# Side-chain requirements for a minibinder against a HigA antidote protein

This site on the HigA family addiction module antidote protein from Acetobacteraceae poses a mixed chemical problem. Aromatic and aliphatic side chains lie beside helical glutamates and loop arginines, so a binder has to cover a nonpolar surface while leaving nearby charges paired or solvated.

Target sequence: MTKPRIRTHPGEVLLEEFMRPLALSANALARDLAVPPNRITAIINPVAPRSITPDTALRLSRYFGTTPEFWMNLQAAHDLSKAQAESAERIAAEVQPRAA

Starting minibinder, 81 residues: MISLEEFREILLKKIKEKAKEQNPEEAEAFIEFLKENELFARMLKNKYERVKSGEVSTEEAFERMVYIASDAMPAEFKAAQ

Here is the predicted structure of the unmutated complex.
């Protein structure tokens, strides 16, 4: 069986669909969100992006006019798809469905 | 070259097909939500410009946008448990 596709991390969406079109640097966005600059750079990191937390999702939603769920749903889909790709076979070997 | 309107109509059709897989009863309502959503319109236009510039292929743009729309879908359009 083929492994499921890992879904787009919300950091990529933040960078490509919000920051770049508005010419916002990570430092400028962090300042406007009142967070440390390294939080933004870690979230948009293309190799090992950091998760968007609920606190960050709330700040992004207020700043950009999204819902907080926009960010959290993208994060959940990415995390689940990544875990499936990395661990589904091991989990299937370790955990059996509970009999109804 | 595909026009913006053609790109939009094809994309919405693909998103509807994906949404029907999850919740056929709410798929049409989700599409109507997207048609009125300013964020979706902005992301769609932005992605289309990248297709025009050759930065991404049309097929890749559709695939990524379909998954983003599906993954970010508000709970009210998802299947009830």
């Amino acid at each position: 069986m083929t492994k499921p596709r890992i879904r787009t991390h919300p950091g990529e969406v933040l960078l490509e669909e919000f920051m770049r079109p508005l010419a916002l640097s990570a430092n400028a966005l962090a300042r406007d969100l009142a967070v440390p600059p390294n939080r933004i750079t870690a979230i948009i990191n293309p190799v090992a992006p950091r998760s968007i937390t609920p606190d960050t999702a709330l700040r992004l939603s207020r700043y950009f006019g999204t819902t907080p769920e926009f960010w959290m749903n993208l994060q959940a889909a990415h995390d689940l798809s990544k875990a499936q790709a990395e661990s589904a076979e091991r989990i299937a070997a370790e955990v059996q469905p509970r009999a109804a | 070259m595909i026009s913006l309107e053609e790109f939009r109509e094809i994309l919405l059709k693909k998103i509807k097909e994906k949404a029907k897989e999850q919740n056929p009863e709410e798929a049409e309502a989700f599409i109507e939500f997207l048609k009125e959503n300013e964020l979706f319109a902005r992301m769609l236009k932005n992605k289309y410009e990248r297709v025009k510039s050759g930065e991404v292929s049309t097929e890749e743009a559709f695939e990524r946008m379909v998954y983003i729309a599906s993954d970010a879908m508000p709970a009210e359009f998802k299947a009830a448990q």

All structures and outcomes described here are computational predictions, untested by experiment.

The starting binder engages through helices 3 and 4. Its L39, M43, I68 and A72 together cover target V13, F18, F70 and L74. Binder K47, R50 and R64 form salt bridges with target E17, E16 and E12, respectively, while binder E63 and D71 pair with target R5 and R7. Each step modifies the best design so far, called the reference, and is compared with it. Residues below belong to the binder unless labelled as the target's.

## Step 1: N46A/A72V

N46A/A72V is predicted to weaken binding. A46 still rests on target P21, and V72 on target F70 and L74, but the binder shifts. Despite new contacts elsewhere, D71 loses its salt bridge to target R7 and its packing against target A77. The branched valine may need more room than this surface allows.

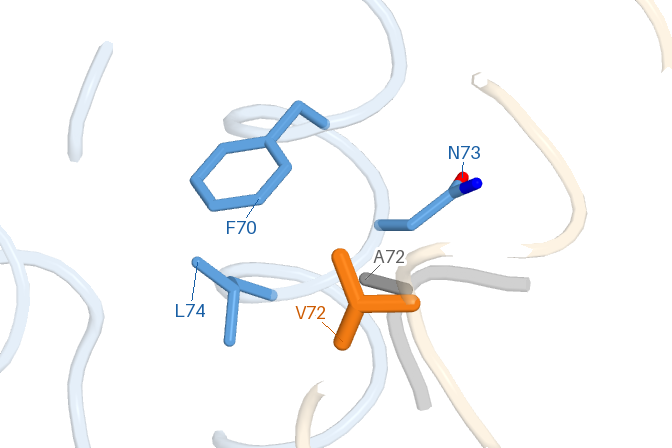
A72V beside target F70, N73 and L74, with the old side chain gray, the new one orange and target residues blue. Only one of the repeated predictions is pictured each time, with dashes for its possible hydrogen bonds; the description keeps to bonds found in a majority of the models.

## Step 2: A72F/M73K

With A72F/M73K, predicted affinity falls sharply. F72 keeps target F70 but loses target L74, and K73 lacks the backbone hydrogen bond that M73 makes to target N73. The binder moves, and L39 separates from target F70. A bulky ring at position 72 plausibly wedges the surfaces apart, although the lysine may contribute.

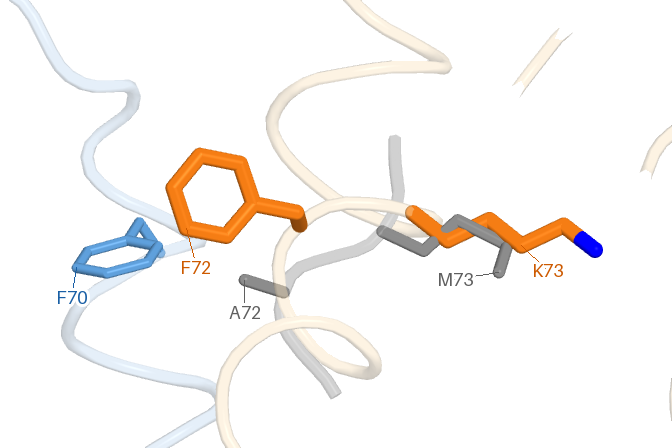
A72F/M73K near target F70, with the old binder superimposed on the new pose.

## Step 3: L39F/R64S

L39F/R64S is expected to hurt considerably. In helix 3, L39 spans target F18, T66 and F70, whereas phenylalanine retains only target F18. In helix 4, the short serine gives up the salt bridge to target E12. Either loss could matter, and the larger hydrophobic residue evidently does not guarantee broader packing.

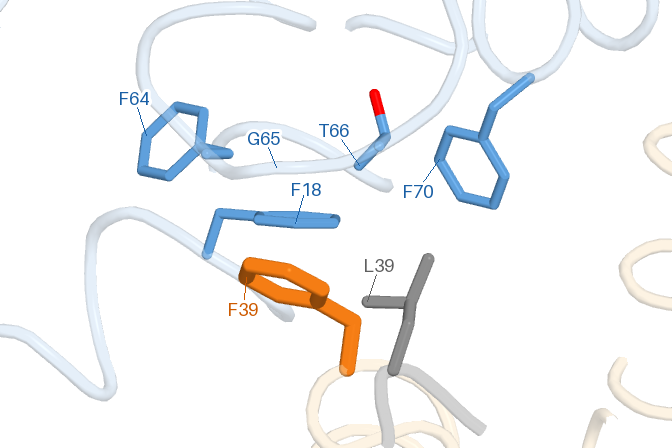
L39F with target F18, F64, G65, T66 and F70.

## Step 4: L39V/M43K

L39V/M43K underperforms severely in silico, and the binder can no longer be placed reliably on the target. In the reference, L39 and M43 both lie against target F70. Valine shortens the reach of position 39, while lysine brings a charge toward that ring, a cost that nearby target E17 may be unable to offset.

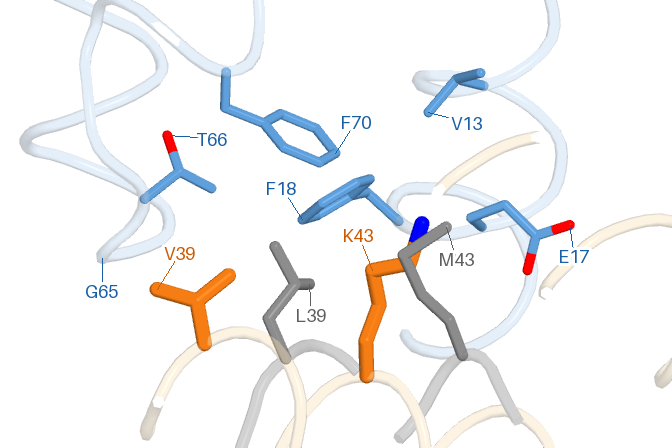
L39V/M43K with target V13, E17, F18, T66 and F70.

## Step 5: A72Q/K78Y

A72Q/K78Y is predicted to impair binding greatly, with no dependable complex emerging. K78 only grazes target N73 in the reference, whereas A72 sits against target F70 and L74. A longer, polar glutamine on that nonpolar patch is the likelier problem, though the substitutions are not tested separately.

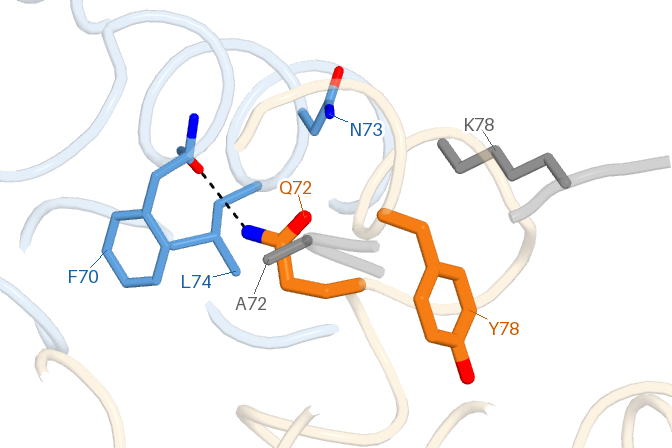
A72Q/K78Y near target F70, N73 and L74.

## Step 6: R64Q/Y67I

Predicted affinity falls with R64Q/Y67I. Neutral glutamine cannot keep the salt bridge to target E12 and finds no lasting partner. Y67 lies along target R5 and R7, but isoleucine merely brushes target R7 and T8. Both helix 4 positions thus appear to surrender interactions with little in return.

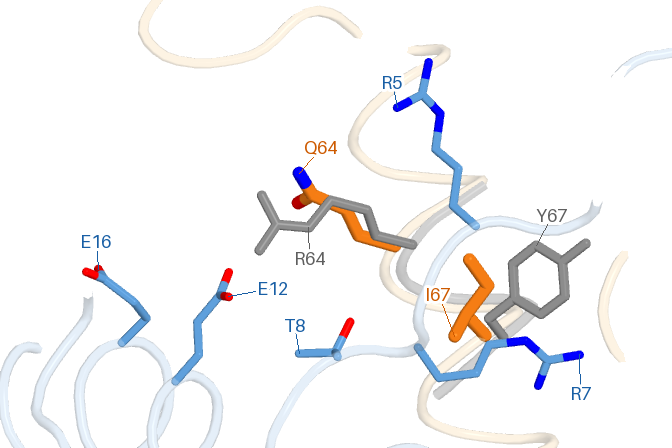
R64Q/Y67I with target R5, R7, T8, E12 and E16.

## Step 7: L39K/A72L

L39K/A72L is predicted to weaken binding drastically and leaves the bound arrangement uncertain. Lysine puts a charge where L39 covers target F18 and F70, and leucine adds bulk where A72 meets target F70 and L74. The cost of stripping water from a charge and the cost of crowding are both plausible causes.

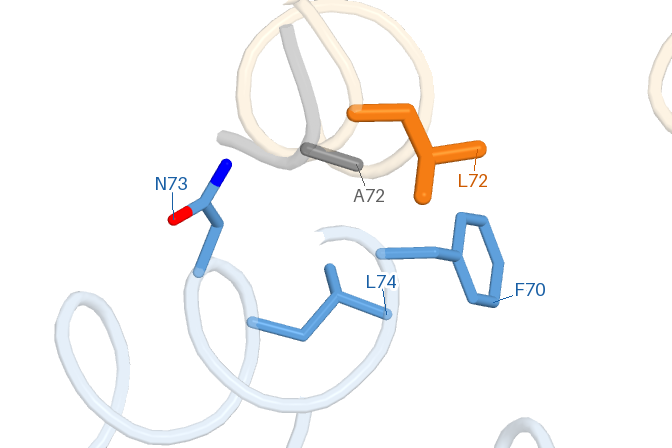
A72L beside target F70, N73 and L74, with the variant superimposed on the earlier design's pose.

## Step 8: R64V/I68Q

R64V/I68Q underperforms the reference in silico. Valine forfeits the salt bridge to target E12. Glutamine replaces the packing of I68 against target V13 with glancing contacts to target T8, V13 and L74, suggesting that an amide suits this spot poorly. Elsewhere, E60 gains a salt bridge to target R5, but R50 loses its own to target E16.

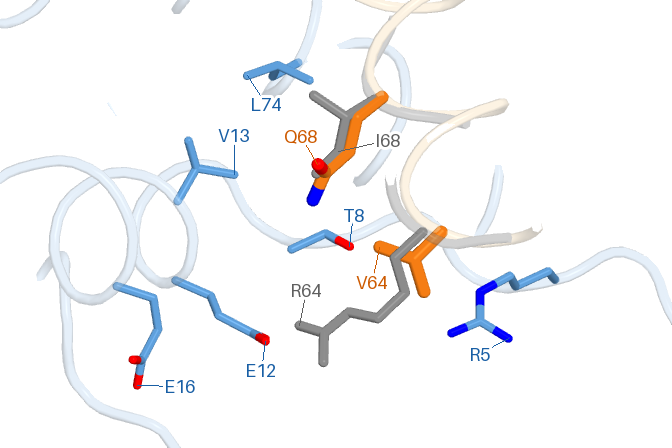
R64V/I68Q with target R5, T8, E12, V13, E16 and L74.

## Step 9: R64Y/Y67G

R64Y/Y67G is predicted to strengthen binding greatly, and both substitutions enter the reference. Y64 trades the salt bridge to target E12 for packing and a hydrogen bond with target E17. Tyrosine suits glutamate because its ring can cover the methylene groups while its hydroxyl donates to the carboxylate.

G67 only skims target R7, and the salt bridge from E63 to target R5 disappears, yet I68 now also reaches target T8 and L74. Removing the ring at position 67 may let helix 4 settle closer, but the gain cannot be assigned to either substitution alone.

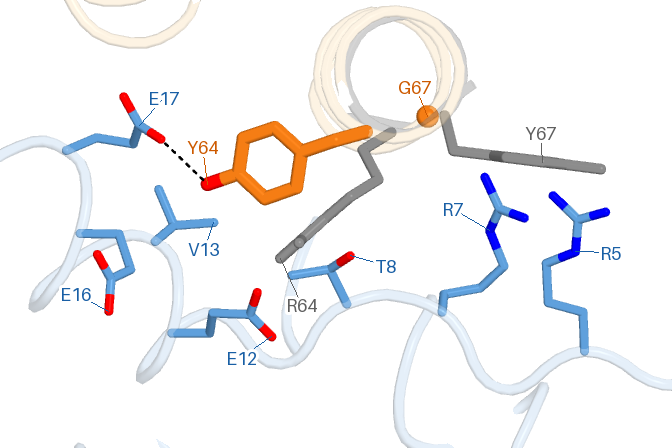
R64Y/Y67G with target R5, R7, T8, E12, V13, E16 and E17.

## Step 10: R42K/D71E

R42K/D71E is expected to hurt substantially, although both charges are conserved. Lysine loses the contact that R42 in helix 3 makes with target F18, perhaps because it lacks arginine's flat guanidinium group. E71 keeps the salt bridge to target R7 and the packing against target A77, and E63 pairs again with target R5. These modest changes do not explain so large an effect.

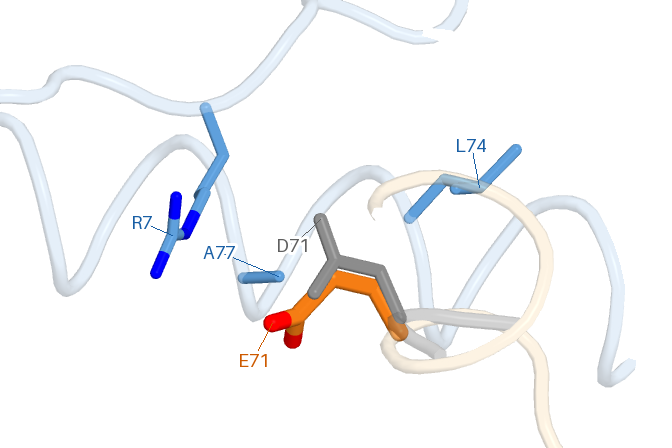
D71E with target R7, L74 and A77.

## Step 11: Y64R/M73A

Y64R/M73A is predicted to impair binding. The restored arginine forms salt bridges with target E12 and E17, and A73 makes a backbone hydrogen bond to target N73, which M73 only grazes in this reference. However, I68 withdraws from target T8 and L74. The added polar contacts seem not to compensate for the packing present with tyrosine and methionine.

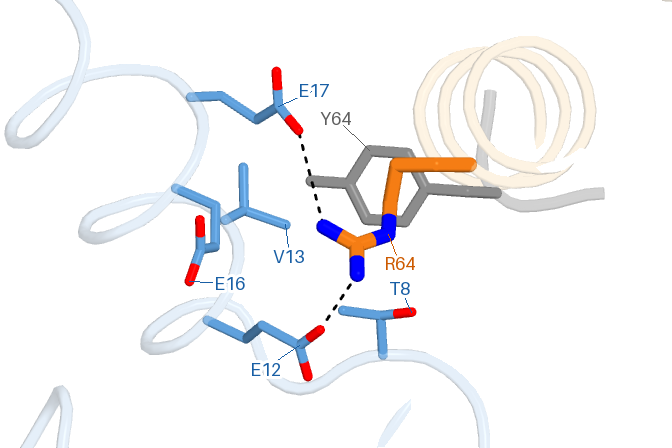
Y64R with target T8, E12, V13, E16 and E17.

## Step 12: R42E/Y64Q

With R42E/Y64Q, predicted affinity falls. Neither new side chain engages the target steadily, so position 42 loses target F18 and position 64 loses target E17. I68 again leaves target T8 and L74, although L39 and M43 gain packing. Glutamine can donate a hydrogen bond, but apparently does not stand in for tyrosine here.

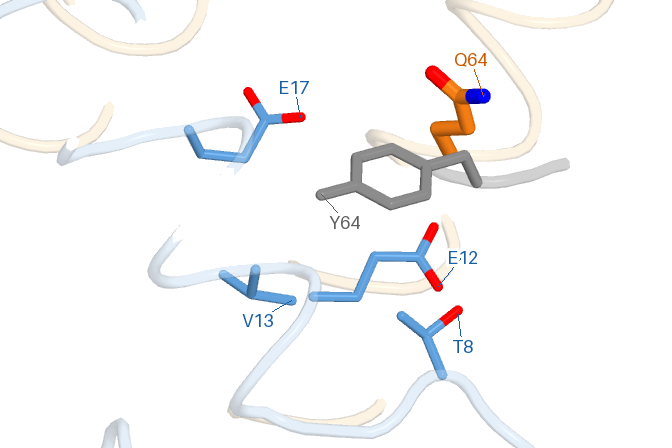
Y64Q with target T8, E12, V13 and E17.

## Step 13: R50E/I68L

R50E/I68L is predicted to weaken binding. Reversing the charge at position 50 relieves a like-charge approach to target R20, but breaks the salt bridge to target E16 and sets a carboxylate near target E17. Leucine keeps target L74 while losing target T8 and V13, which suggests that branching geometry matters at position 68 as well as hydrophobicity.

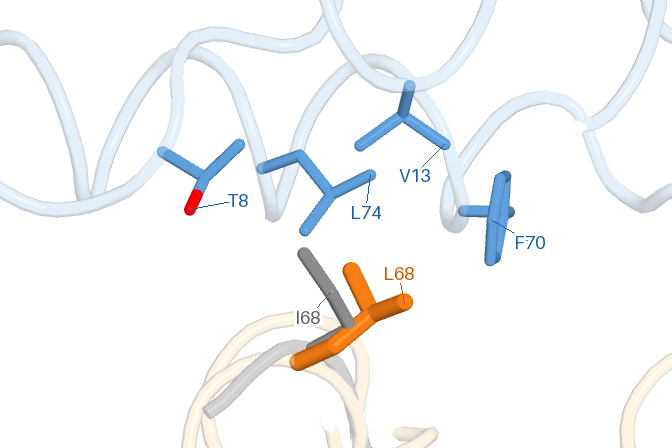
I68L with target T8, V13, F70 and L74.

## Step 14: Y64L/I68R

Y64L/I68R underperforms by a wide margin in silico, giving no trustworthy binding geometry. Leucine has no hydroxyl to offer target E17, and arginine introduces a long, charged chain where I68 fits against target T8, V13 and L74. The pair probably disrupts neighbouring polar and nonpolar contacts at once.

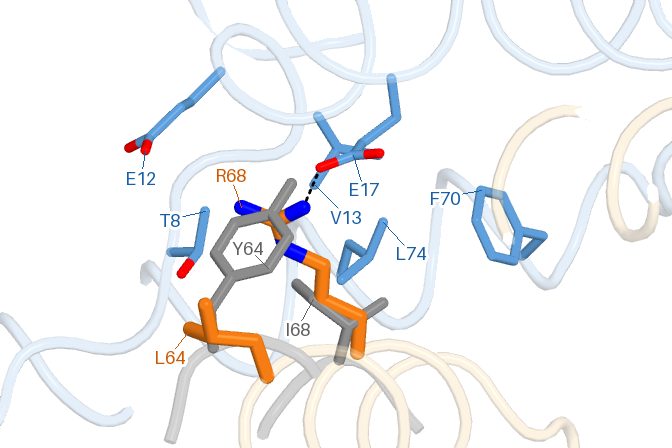
Y64L/I68R with target T8, E12, V13, E17, F70 and L74.

## Step 15: E59D/A72G

E59D/A72G is predicted to improve binding, and this variant becomes the reference. Position 59 has no persistent target contact before or after. G72 touches target F70 and L74 more lightly than alanine does, while M73 now rests on target F70 and E63 pairs with target R5. In exchange, K47 loses its salt bridge to target E17, and I68 loses target T8 and L74.

A closer fit around target F70 would agree with the setbacks seen for every larger residue at position 72, although a contribution from D59 is not excluded.

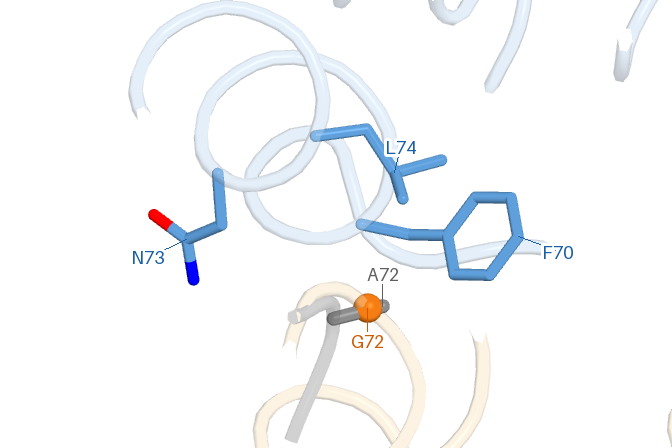
A72G beside target F70, N73 and L74.

## Step 16: M43F/M73V

M43F/M73V is expected to hurt. F43 adds target F18 and F70 to the existing contact with target E17, but V73 scarcely reaches target F70, which M73 covers. R42 and N46 also lose their hydrogen bonds to the backbone of target E17 and E16, respectively. The rigid ring may gain its packing at the expense of its helix 3 neighbours.

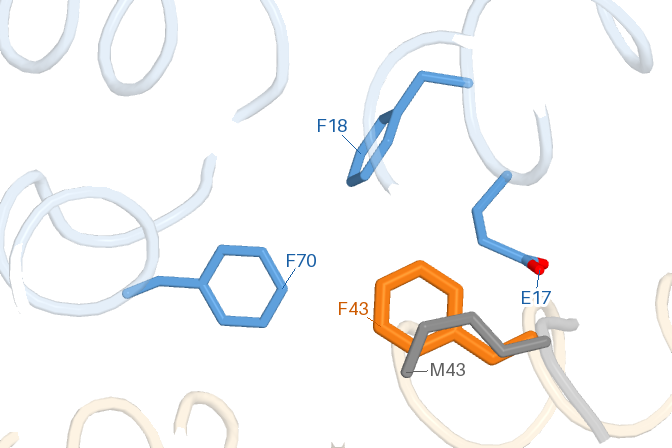
M43F with target E17, F18 and F70.

## Step 17: M43N/Y64E

Predicted affinity falls steeply with M43N/Y64E, and no well-defined complex results. In the reference, M43 and Y64 both lie against target E17, with Y64 also contacting target T8. Asparagine offers less reach and nonpolar surface, while glutamate probably turns the hydrogen bond to target E17 into charge repulsion.

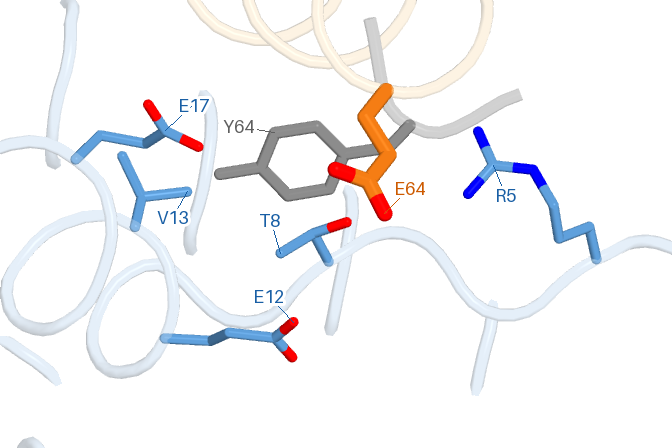
Y64E with target R5, T8, E12, V13 and E17.

## Step 18: M43K/G67A

M43K/G67A is predicted to impair binding severely, leaving the binder's placement unresolved. Lysine might seem a natural partner for target E17, which M43 contacts, but as in step 4 its charge may be poorly tolerated near target F18. Alanine could also crowd the spot where G67 approaches target R7. Without reliable new contacts, both explanations remain tentative.

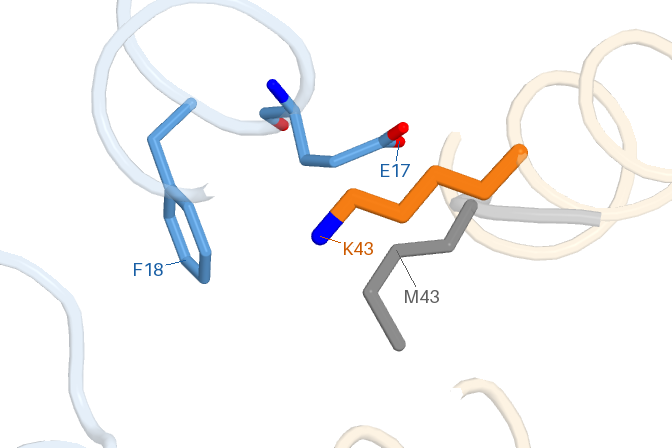
M43K with target E17 and F18.

## The resulting design

The best design overall is that of step 15, which carries E59D/R64Y/Y67G/A72G. It far outperforms the starting binder in silico, and its interface is modelled with confidence.

Final sequence: MISLEEFREILLKKIKEKAKEQNPEEAEAFIEFLKENELFARMLKNKYERVKSGEVSTDEAFEYMVGIASDGMPAEFKAAQ

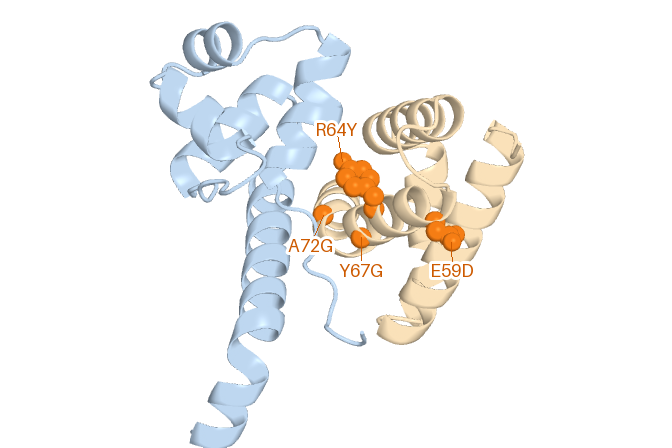
The whole final complex, with the target pale blue, the binder pale orange and side chains that differ from the start as orange spheres.

## What this target wants from a binder

Because all substitutions come in pairs, preferences at individual positions are inferences. On the nonpolar surface, the predictions favor medium-sized hydrophobic residues: L39 against target F18 and F70, I68 against target V13 and F70, and M73 against target F70. Around target E17, they favor flexible, uncharged M43 and an aromatic hydrogen-bond donor, Y64. Glycine is favored at positions 67 and 72, possibly because it lets helix 4 approach closely.

Polar residues complete the modelled interface. R42 and N46 hydrogen-bond to the target backbone, while R50, E63 and D71 pair with target E16, R5 and R7, respectively. S70 bonds to target R7, A75 rests on target E69, and E76 engages target T66, T67 and F70, though these last three binder positions are never varied.

The predictions disfavor bulk at position 72, charged or polar side chains at 39, 43 and 68, and acidic residues at 50 or 64 near the target's glutamates. Even conservative exchanges such as L39V, R42K and I68L appear only in variants with lower predicted affinity, so side-chain shape deserves as much attention as chemical class.